Side-chain replacements in a minibinder against S-adenosylmethionine decarboxylase proenzyme

The edge of a beta sheet poses a particular chemical problem: its backbone offers hydrogen bonds to almost any strand, so recognition also depends on matching the greasy, polar and charged side chains on either face. Here the edge belongs to S-adenosylmethionine decarboxylase proenzyme from Pirellulaceae, and its partner is an 84-residue minibinder. All structures and outcomes are model predictions, untested by experiment.

Target sequence: MLPPELSSVDSIVLPGTPILSVGSQWVIDAGGCDPERLRSISRIKSICDDVIESLGLQVIGQPATHQFDAPYGVTVLYLLSESHLACHTYPEHSLATFNFVCCRDEADWPWREQLSQRLGATFVSIRVLRRGVWTDAATGGAL

Starting binder sequence: NNDDDFYNFKPVNAGGGTYFFSAYKNATLEQFLRAIQFFLDFMAEMEGLSEEQKATLAKARELLAKARETGDEKYRQELIDALQ

Predicted structure:
């Protein structure tokens, strides 16, 4: 007995078309940041709290936070009801990294503007990694 | 000065993900070149780059090296054009 989805997936080549989707991982890197702002646990928590509130996510318990010895980087980790959010800062590299998993493929939080305004970022990269089993429509079909 | 403050480069769709890169329009040349280095290093690590993407990467790396050697502001636009 063939799964119904097998025949339709085999005939379709679309970017990010899922066979079995379990969400996406978002990797956000902000560079050229102000090192002093990257050393502030309260500022990093505030950014993460705003992401969580804006996306309608729910925190389980309290976030884990830690500031290392020199160069005083900050780590914040949130367990969410169906996912997680983490932030790691590297003041010595003027860099902040955020990582979260979301059941939806969309994040409409204004990362670029917010990280520029709040951390002084001069560039922002966002990577979206689809999780599960996916077809490579355009790239898989052509490559 | 925060409405549309970024250059949003063409997304790269390779290696099982999509990469969106933005650099602040008012960055100094040094800051801009640092952002470009980060992007090119990430692009170079992706699997499944097309021949066009590989050619783009090679050209951008050449321009970046010239920009760092000379400090000439003209390379800001040349890099933007090469990565569009």
């Amino acid at each position: 007995m063939l799964p119904p989805e097998l025949s339709s997936v085999d005939s379709i080549v679309l970017p990010g078309t899922p066979i079995l989707s379990v969400g996406s991982q978002w990797v956000i890197d902000a560079g050229g940041c102000d090192p002093e702002r990257l050393r502030s646990i309260s500022r990093i928590k505030s950014i993460c709290d705003d992401v969580i509130e804006s996306l309608g996510l729910q925190v389980i318990g309290q976030p884990a936070t830690h500031q290392f010895d020199a160069p005083y980087g900050v780590t914040v980790l949130y367990l969410l009801s169906e996912s997680h959010l983490a932030c790691h800062t590297y003041p010595e590299h003027s860099l902040a990294t955020f990582n979260f998993v979301c059941c939806r493929d969309e994040a409409d939080w204004p990362w670029r503007e917010q990280l520029s305004q709040r951390l002084g970022a001069t560039f922002v990269s966002i990577r979206v990694l689809r999780r599960g089993v996916w077809t490579d429509a355009a790239t898989g079909g052509a490559l | 000065n925060n409405d549309d403050d970024f250059y949003n480069f063409k997304p790269v769709n390779a290696g099982g993900g999509t990469y969106f890169f933005s650099a602040y329009k008012n960055a100094t040349l040094e800051q801009f070149l640092r952002a470009i280095q980060f992007f090119l290093d990430f692009m170079a690590e992706m699997e499944g780059l097309s021949e066009e993407q590989k050619a783009t990467l090679a050209k951008a790396r050449e321009l970046l090296a010239k920009a760092r050697e000379t400090g000439d502001e003209k390379y800001r636009q040349e890099l933007i054009d090469a990565l569009q």

The binder's third strand pairs with the target through backbone hydrogen bonds from Thr18, Phe20, Ser22 and Tyr24 to target Val128, Ile126, Val124 and Thr122, respectively. Its first helix lies over target Asp29, Phe123, Ser125 and Arg127. Each round makes replacements in the baseline, the best binder so far, and only improvements are carried forward.

In round 1, once Phe20 to Asn is introduced in the third strand, the predicted interaction weakens. Phe20 rests against target Ile126 and Val128, whereas the variant cannot be placed reliably. A small polar amide is probably a poor match for these branched hydrocarbon side chains.

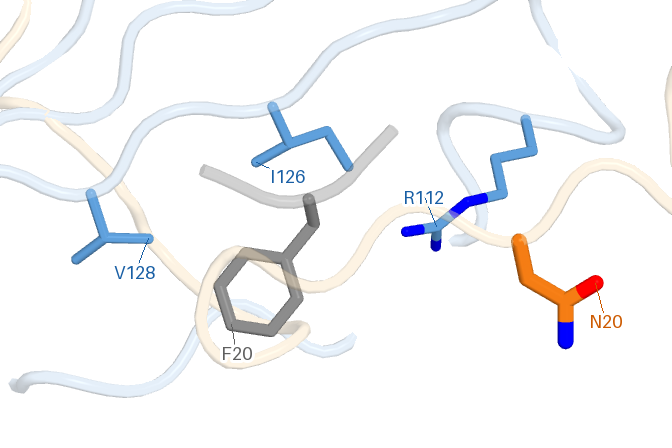
Phe20 (gray) to Asn (orange), overlaid on the earlier pose, with target Arg112, Ile126 and Val128 in blue. In every panel, a dashed line is a polar contact in that particular model; the text follows the consensus of the predictions, so the two can differ.

In round 2, the variant combining Tyr19 to Asn and Arg34 to Glu is predicted to be a worse binder than the baseline. Tyr19, on the third strand, covers target Ser125 and Arg127, while Arg34, on the first helix, only grazes target Gly32 and Ser94. No dependable pose emerges, and either the lost ring or the reversed charge could be responsible.

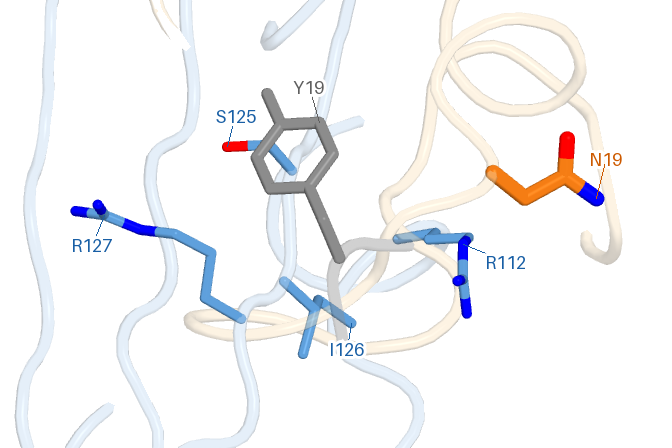
Tyr19 to Asn, overlaid on the earlier pose, with target Ser125, Ile126 and Arg127.

Round 3 considers Ala23 to Ile in the third strand. Predicted affinity is raised, and Ile23 enters the baseline. Both side chains make only marginal contact with target Thr122 and Phe123, but the binder shifts its pose. The preference of beta-branched residues for strands may help, since the local contacts do not explain the gain.

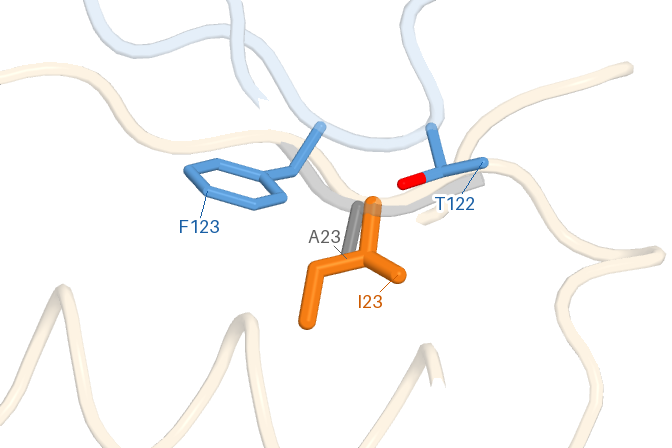
Ala23 to Ile, with target Thr122 and Phe123.

Once round 4 introduces Asp3 to Tyr and Phe21 to Met, the modelled interaction weakens sharply. Loop residue Asp3 forms a salt bridge with target Arg112 and a backbone hydrogen bond to the like-charged Glu113, while Phe21 lies against target Phe123 and Ser125. The variant, which has no reliable pose, gives up both a charge and a ring, and their costs cannot be separated.

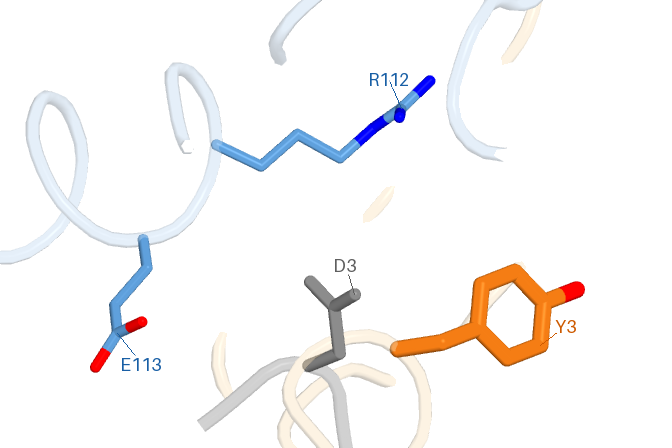
Asp3 to Tyr, with target Arg112 and Glu113.

In round 5, the Phe20 to Tyr variant is predicted to bind about as well as the baseline and is not kept. In the current pose Phe20 contacts target Ile126, and tyrosine preserves that packing and the backbone hydrogen bond while also reaching target Val128. The hydroxyl appears tolerated, without evident benefit.

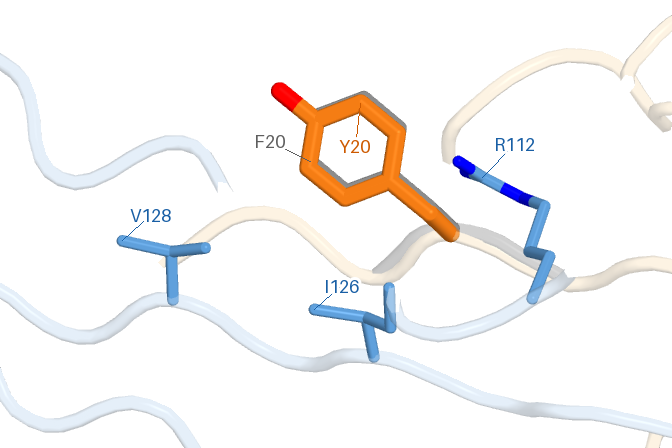
Phe20 to Tyr, with target Arg112, Ile126 and Val128.

Round 6 considers Phe20 to Tyr together with Tyr24 to Asp. Computed affinity is raised, and both are carried forward. Tyr20 again reaches target Val128, and Asp24 retains the packing and backbone hydrogen bond with target Thr122. Because Tyr20 alone is neutral, the gain probably comes from Asp24 or the combination, although the unchanged contacts at position 24 do not show why.

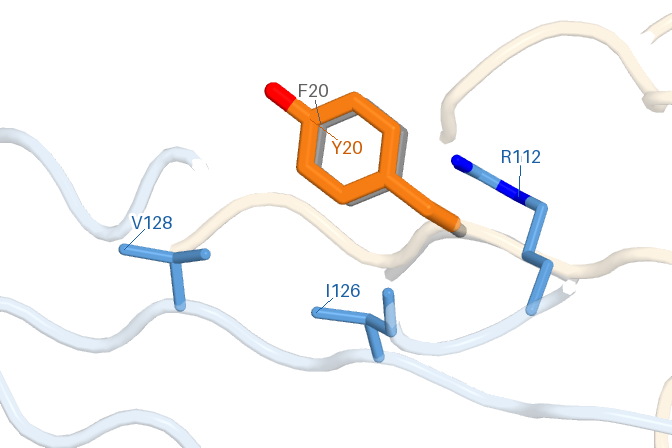
Phe20 to Tyr in the double variant, with target Arg112, Ile126 and Val128.

Once Phe6 to Ile is introduced in the first strand in round 7, the predicted interaction weakens. Phe6 lies across Arg112, Glu113 and Ser116 of a target helix, but isoleucine merely brushes Arg112 and Ser116. A broad ring probably covers the carbon portions of these polar side chains better. New contact between binder Phe38 and target Ser125 does not compensate.

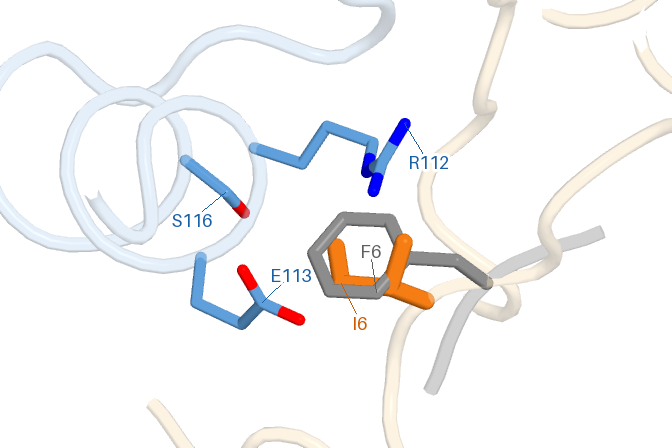
Phe6 to Ile, with target Arg112, Glu113 and Ser116.

In round 8, the variant with Tyr20 to Arg and Phe38 to Leu is predicted to be a far worse binder than the baseline. Arg20 gains a salt bridge to target Asp108 but loses Val128, and Leu38, on the first helix, keeps target Phe123 but loses Asp29. Elsewhere, binder Asn1 and Ile23 gain packing while Phe6 leaves target Glu113. The new ion pair apparently cannot offset the removal of both rings, whose separate costs are unknown.

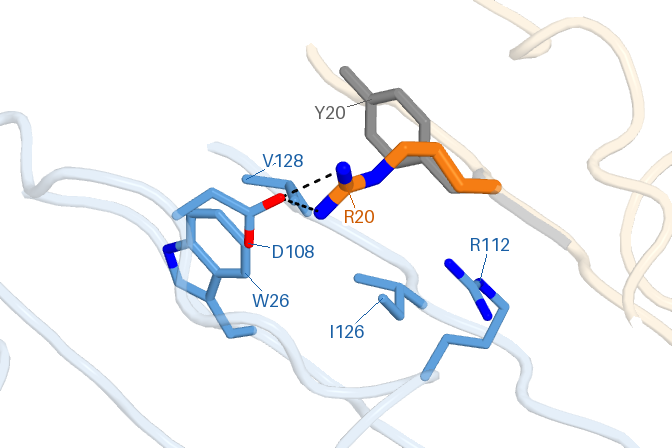
Tyr20 to Arg, with target Trp26, Asp108, Arg112, Ile126 and Val128.

Round 9 considers Tyr20 to Met, and predicted affinity is lowered. Methionine keeps the backbone hydrogen bond and packing with target Ile126 but loses Val128. That loss is an incomplete explanation, because phenylalanine lacks the same contact in round 5 and still matches tyrosine. The position more likely favors a flat, rigid ring over a flexible chain.

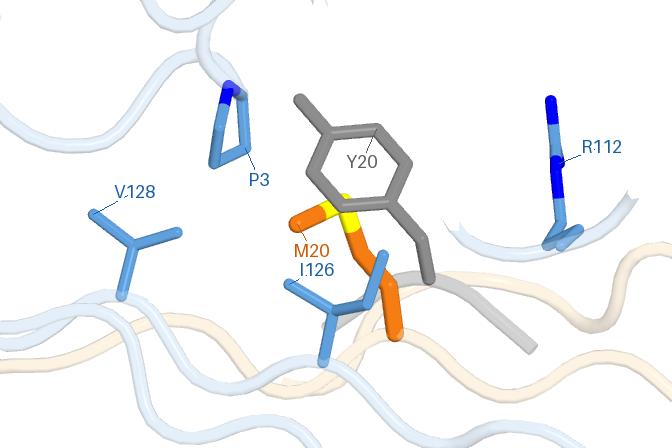
Tyr20 to Met, with target Pro3, Arg112, Ile126 and Val128.

Once round 10 introduces Phe42 to Glu in the first helix, the modelled interaction strengthens, and Glu42 joins the baseline. Where the ring leans on target Arg127, the carboxylate forms a salt bridge with it. Glu42 also approaches target Asp29, but attraction to the arginine plausibly outweighs that repulsion.

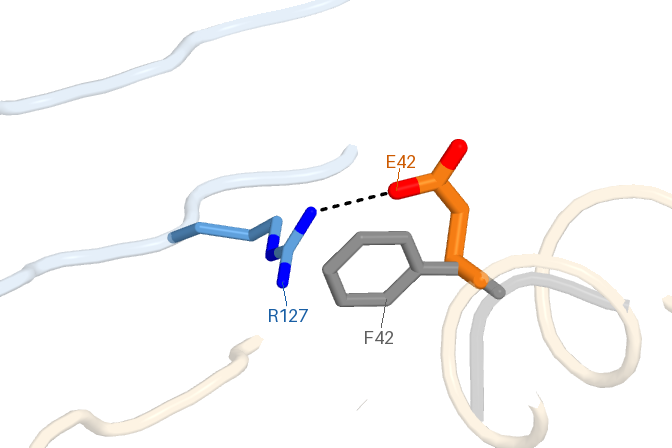
Phe42 to Glu, with target Arg127.

In round 11, the Lys10 to Arg variant is expected to be as good a binder as the baseline, which stays unchanged. Neither residue makes lasting contact with the target from this loop, and the positive charge is conserved.

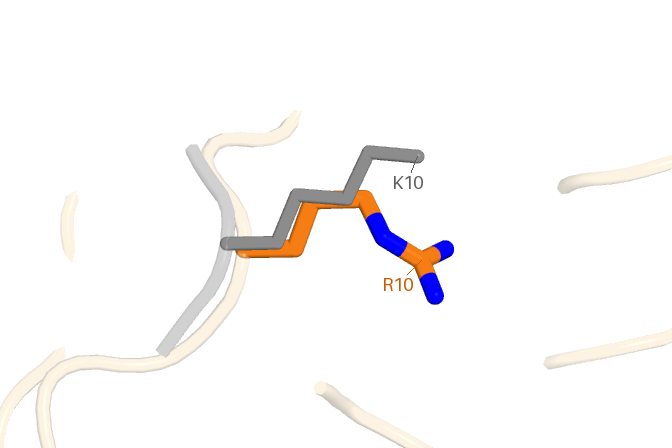
Lys10 to Arg, with no target residue near enough to draw.

Round 12 considers Gly17 to Arg and Ser22 to Pro, both in the third strand. Predicted affinity is greatly lowered. Gly17 only skims target Val128 and Leu129, whereas Ser22 contacts target Arg112 and pairs with the Val124 backbone. The variant finds no convincing placement. Proline lacks an amide hydrogen and could disrupt the pairing, though the added bulk of arginine may also contribute.

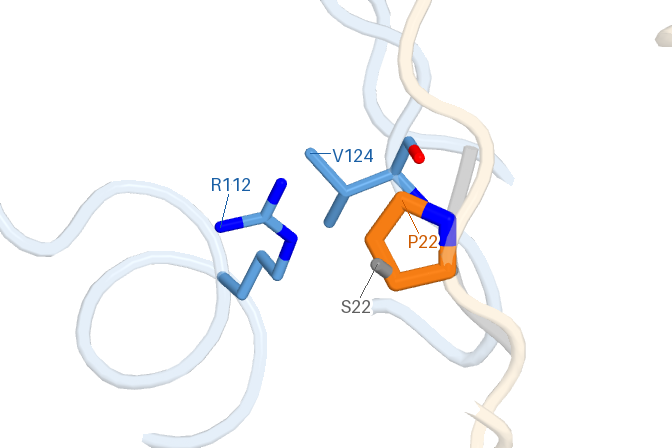
Ser22 to Pro, overlaid on the earlier pose, with target Arg112 and Val124.

Once Asn2 to Pro and Ile23 to Val are introduced in round 13, the predicted interaction persists essentially unaltered, and neither is kept. Loop position 2 has no stable target contact in either form. Val23, like isoleucine, lightly touches target Thr122 and Phe123, consistent with either beta-branched residue suiting this strand.

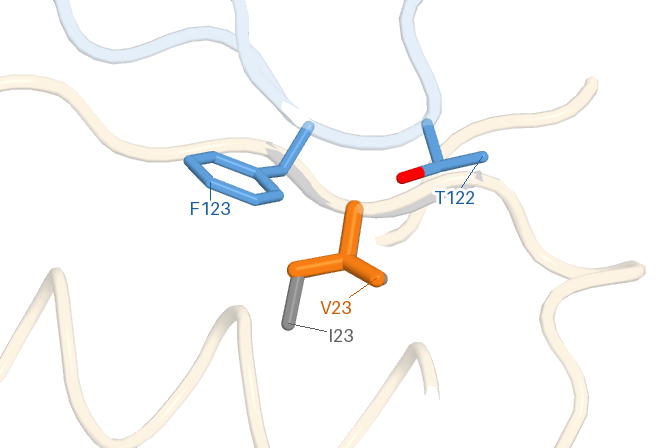
Ile23 to Val, with target Thr122 and Phe123.

In round 14, the variant with Tyr20 to Phe and Arg34 to Gly is predicted to bind about as well as the baseline and is set aside. Phe20 retains the contacts with target Ile126 and Val128. Gly34 gives up a hydrogen bond to the backbone of target His93, and binder Asp3 comes near the like-charged target Glu113. Neither the hydroxyl nor the arginine's hydrogen bond seems essential.

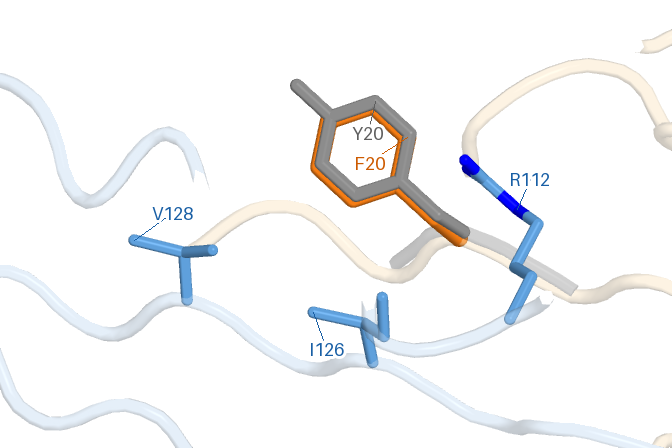
Tyr20 to Phe, with target Arg112, Ile126 and Val128.

Round 15 considers Asp4 to Pro in the amino-terminal loop and Ala82 to Val in the third helix. Computed affinity is raised, and both enter the baseline. Neither position steadily contacts the target before or after, but binder Asp24 gains a hydrogen bond to target Ser116, while binder Asp3 approaches target Glu113. The benefit seems indirect, perhaps through a stiffer loop or altered internal packing, and cannot be assigned to either replacement.

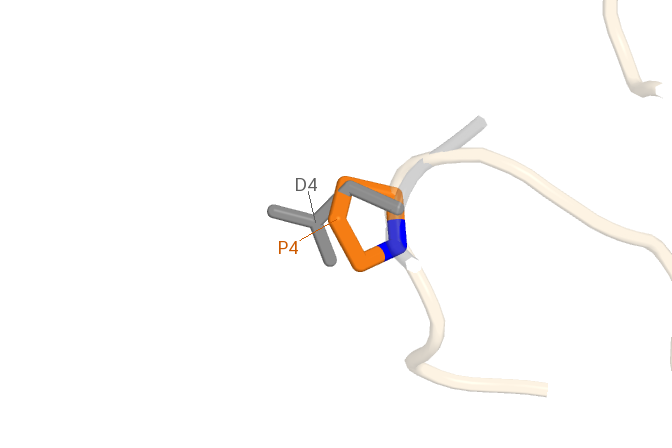
Asp4 to Pro, with no target residue near enough to draw.

Once round 16 introduces Leu29 to Phe and Phe39 to Met in the first helix, the predicted interaction strengthens, and both are retained. Neither the old nor the new side chains engage the target persistently, and binder Tyr19 loses a hydrogen bond to target Ser125. The contacts leave this improvement unexplained.

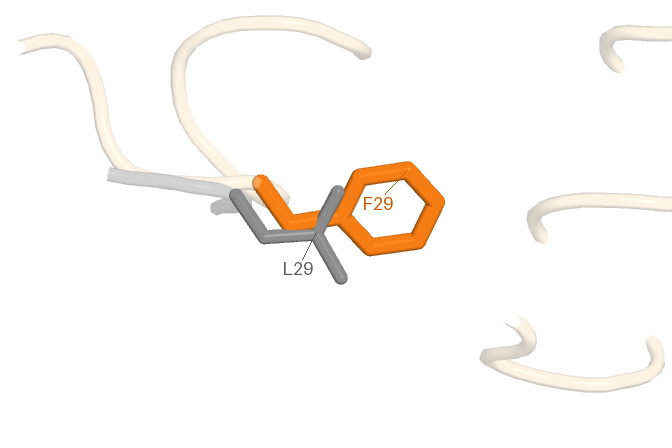
Leu29 to Phe, with no target residue near enough to draw.

In round 17, the variant with Asp24 to Asn and Phe38 to Trp is predicted to be as good a binder as the baseline and is not adopted. Asn24 preserves the contacts with target Ser116 and Thr122, suggesting that a negative charge is unnecessary there. Trp38 keeps target Asp29 and Phe123 and adds Leu95, with no net advantage for the pair.

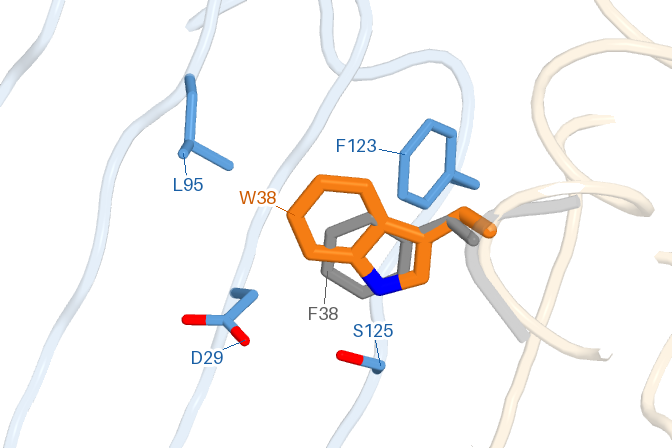
Phe38 to Trp, with target Asp29, Leu95, Phe123 and Ser125.

Round 18 considers Phe21 to Tyr, and predicted affinity is greatly lowered. The ring still meets target Phe123 and Ser125, and binder Ile23 gains packing against Phe123. However, binder Phe6 and Tyr19 lose packing against target Glu113 and Ser125, respectively, and binder Asp24 loses its hydrogen bond to target Ser116. The hydroxyl may be hard to accommodate at the center of the interface, displacing contacts around it.

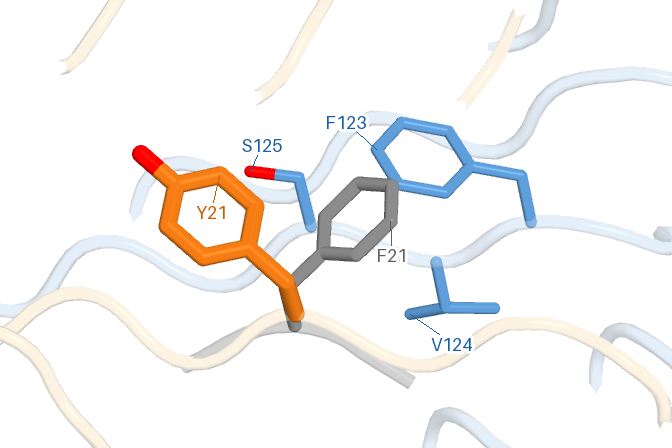
Phe21 to Tyr, with target Phe123, Val124 and Ser125.

Once Met46 to Tyr is introduced in a loop in round 19, the modelled interaction weakens. Methionine scarcely reaches target Arg127, whereas tyrosine lies against it. The added contact does not explain the decline, though the ring might hinder that arginine's dealings with other binder residues.

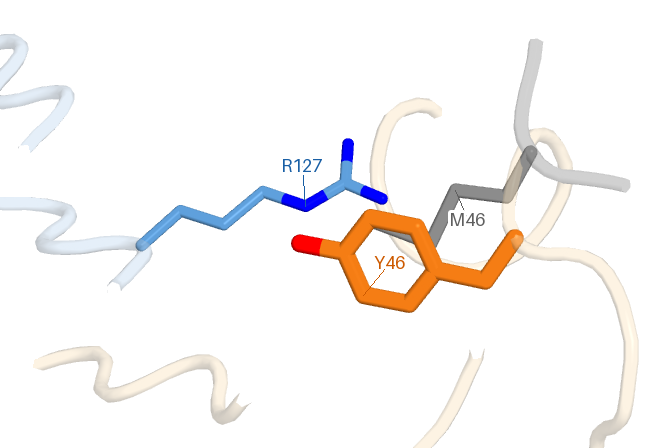
Met46 to Tyr, with target Arg127.

The best design overall is the baseline from round 16, which has a confidently modelled interface and is predicted to bind far better than the start. It carries Asp4 to Pro, Phe20 to Tyr, Ala23 to Ile, Tyr24 to Asp, Leu29 to Phe, Phe39 to Met, Phe42 to Glu and Ala82 to Val.

Final binder sequence: NNDPDFYNFKPVNAGGGTYYFSIDKNATFEQFLRAIQFMLDEMAEMEGLSEEQKATLAKARELLAKARETGDEKYRQELIDVLQ

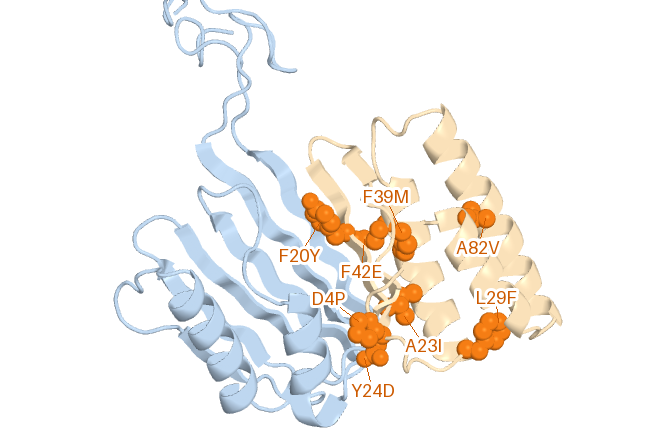
The final complex, with the target pale blue, the binder pale orange and side chains that differ from the start as orange spheres.

For this target, the predictions favor a binder strand whose positions 18, 20, 22 and 24 pair with the target backbone from Val128 to Thr122. They favor phenylalanine or tyrosine at 20 against target Ile126 and Val128, phenylalanine at 21 against target Phe123 and Ser125, a beta-branched residue at 23, and a small polar residue at 24 within reach of target Ser116. Binder Tyr19 remains over target Ser125 and Arg127, although its role is not isolated.

Around that strand, the favored binder has Phe6 against the target helix, Asp3 and Asn8 engaging target Arg112, and Ala35 and an aromatic residue at 38 over target Phe123. Glutamate is preferred to phenylalanine at 42, although its salt bridge to target Arg127 is not evident in the final model, where it remains near target Asp29. Positions away from the interface can also help. The predictions disfavor nonaromatic residues at 20, isoleucine at 6, tyrosine at 21 or 46 and, less certainly, proline within the pairing strand.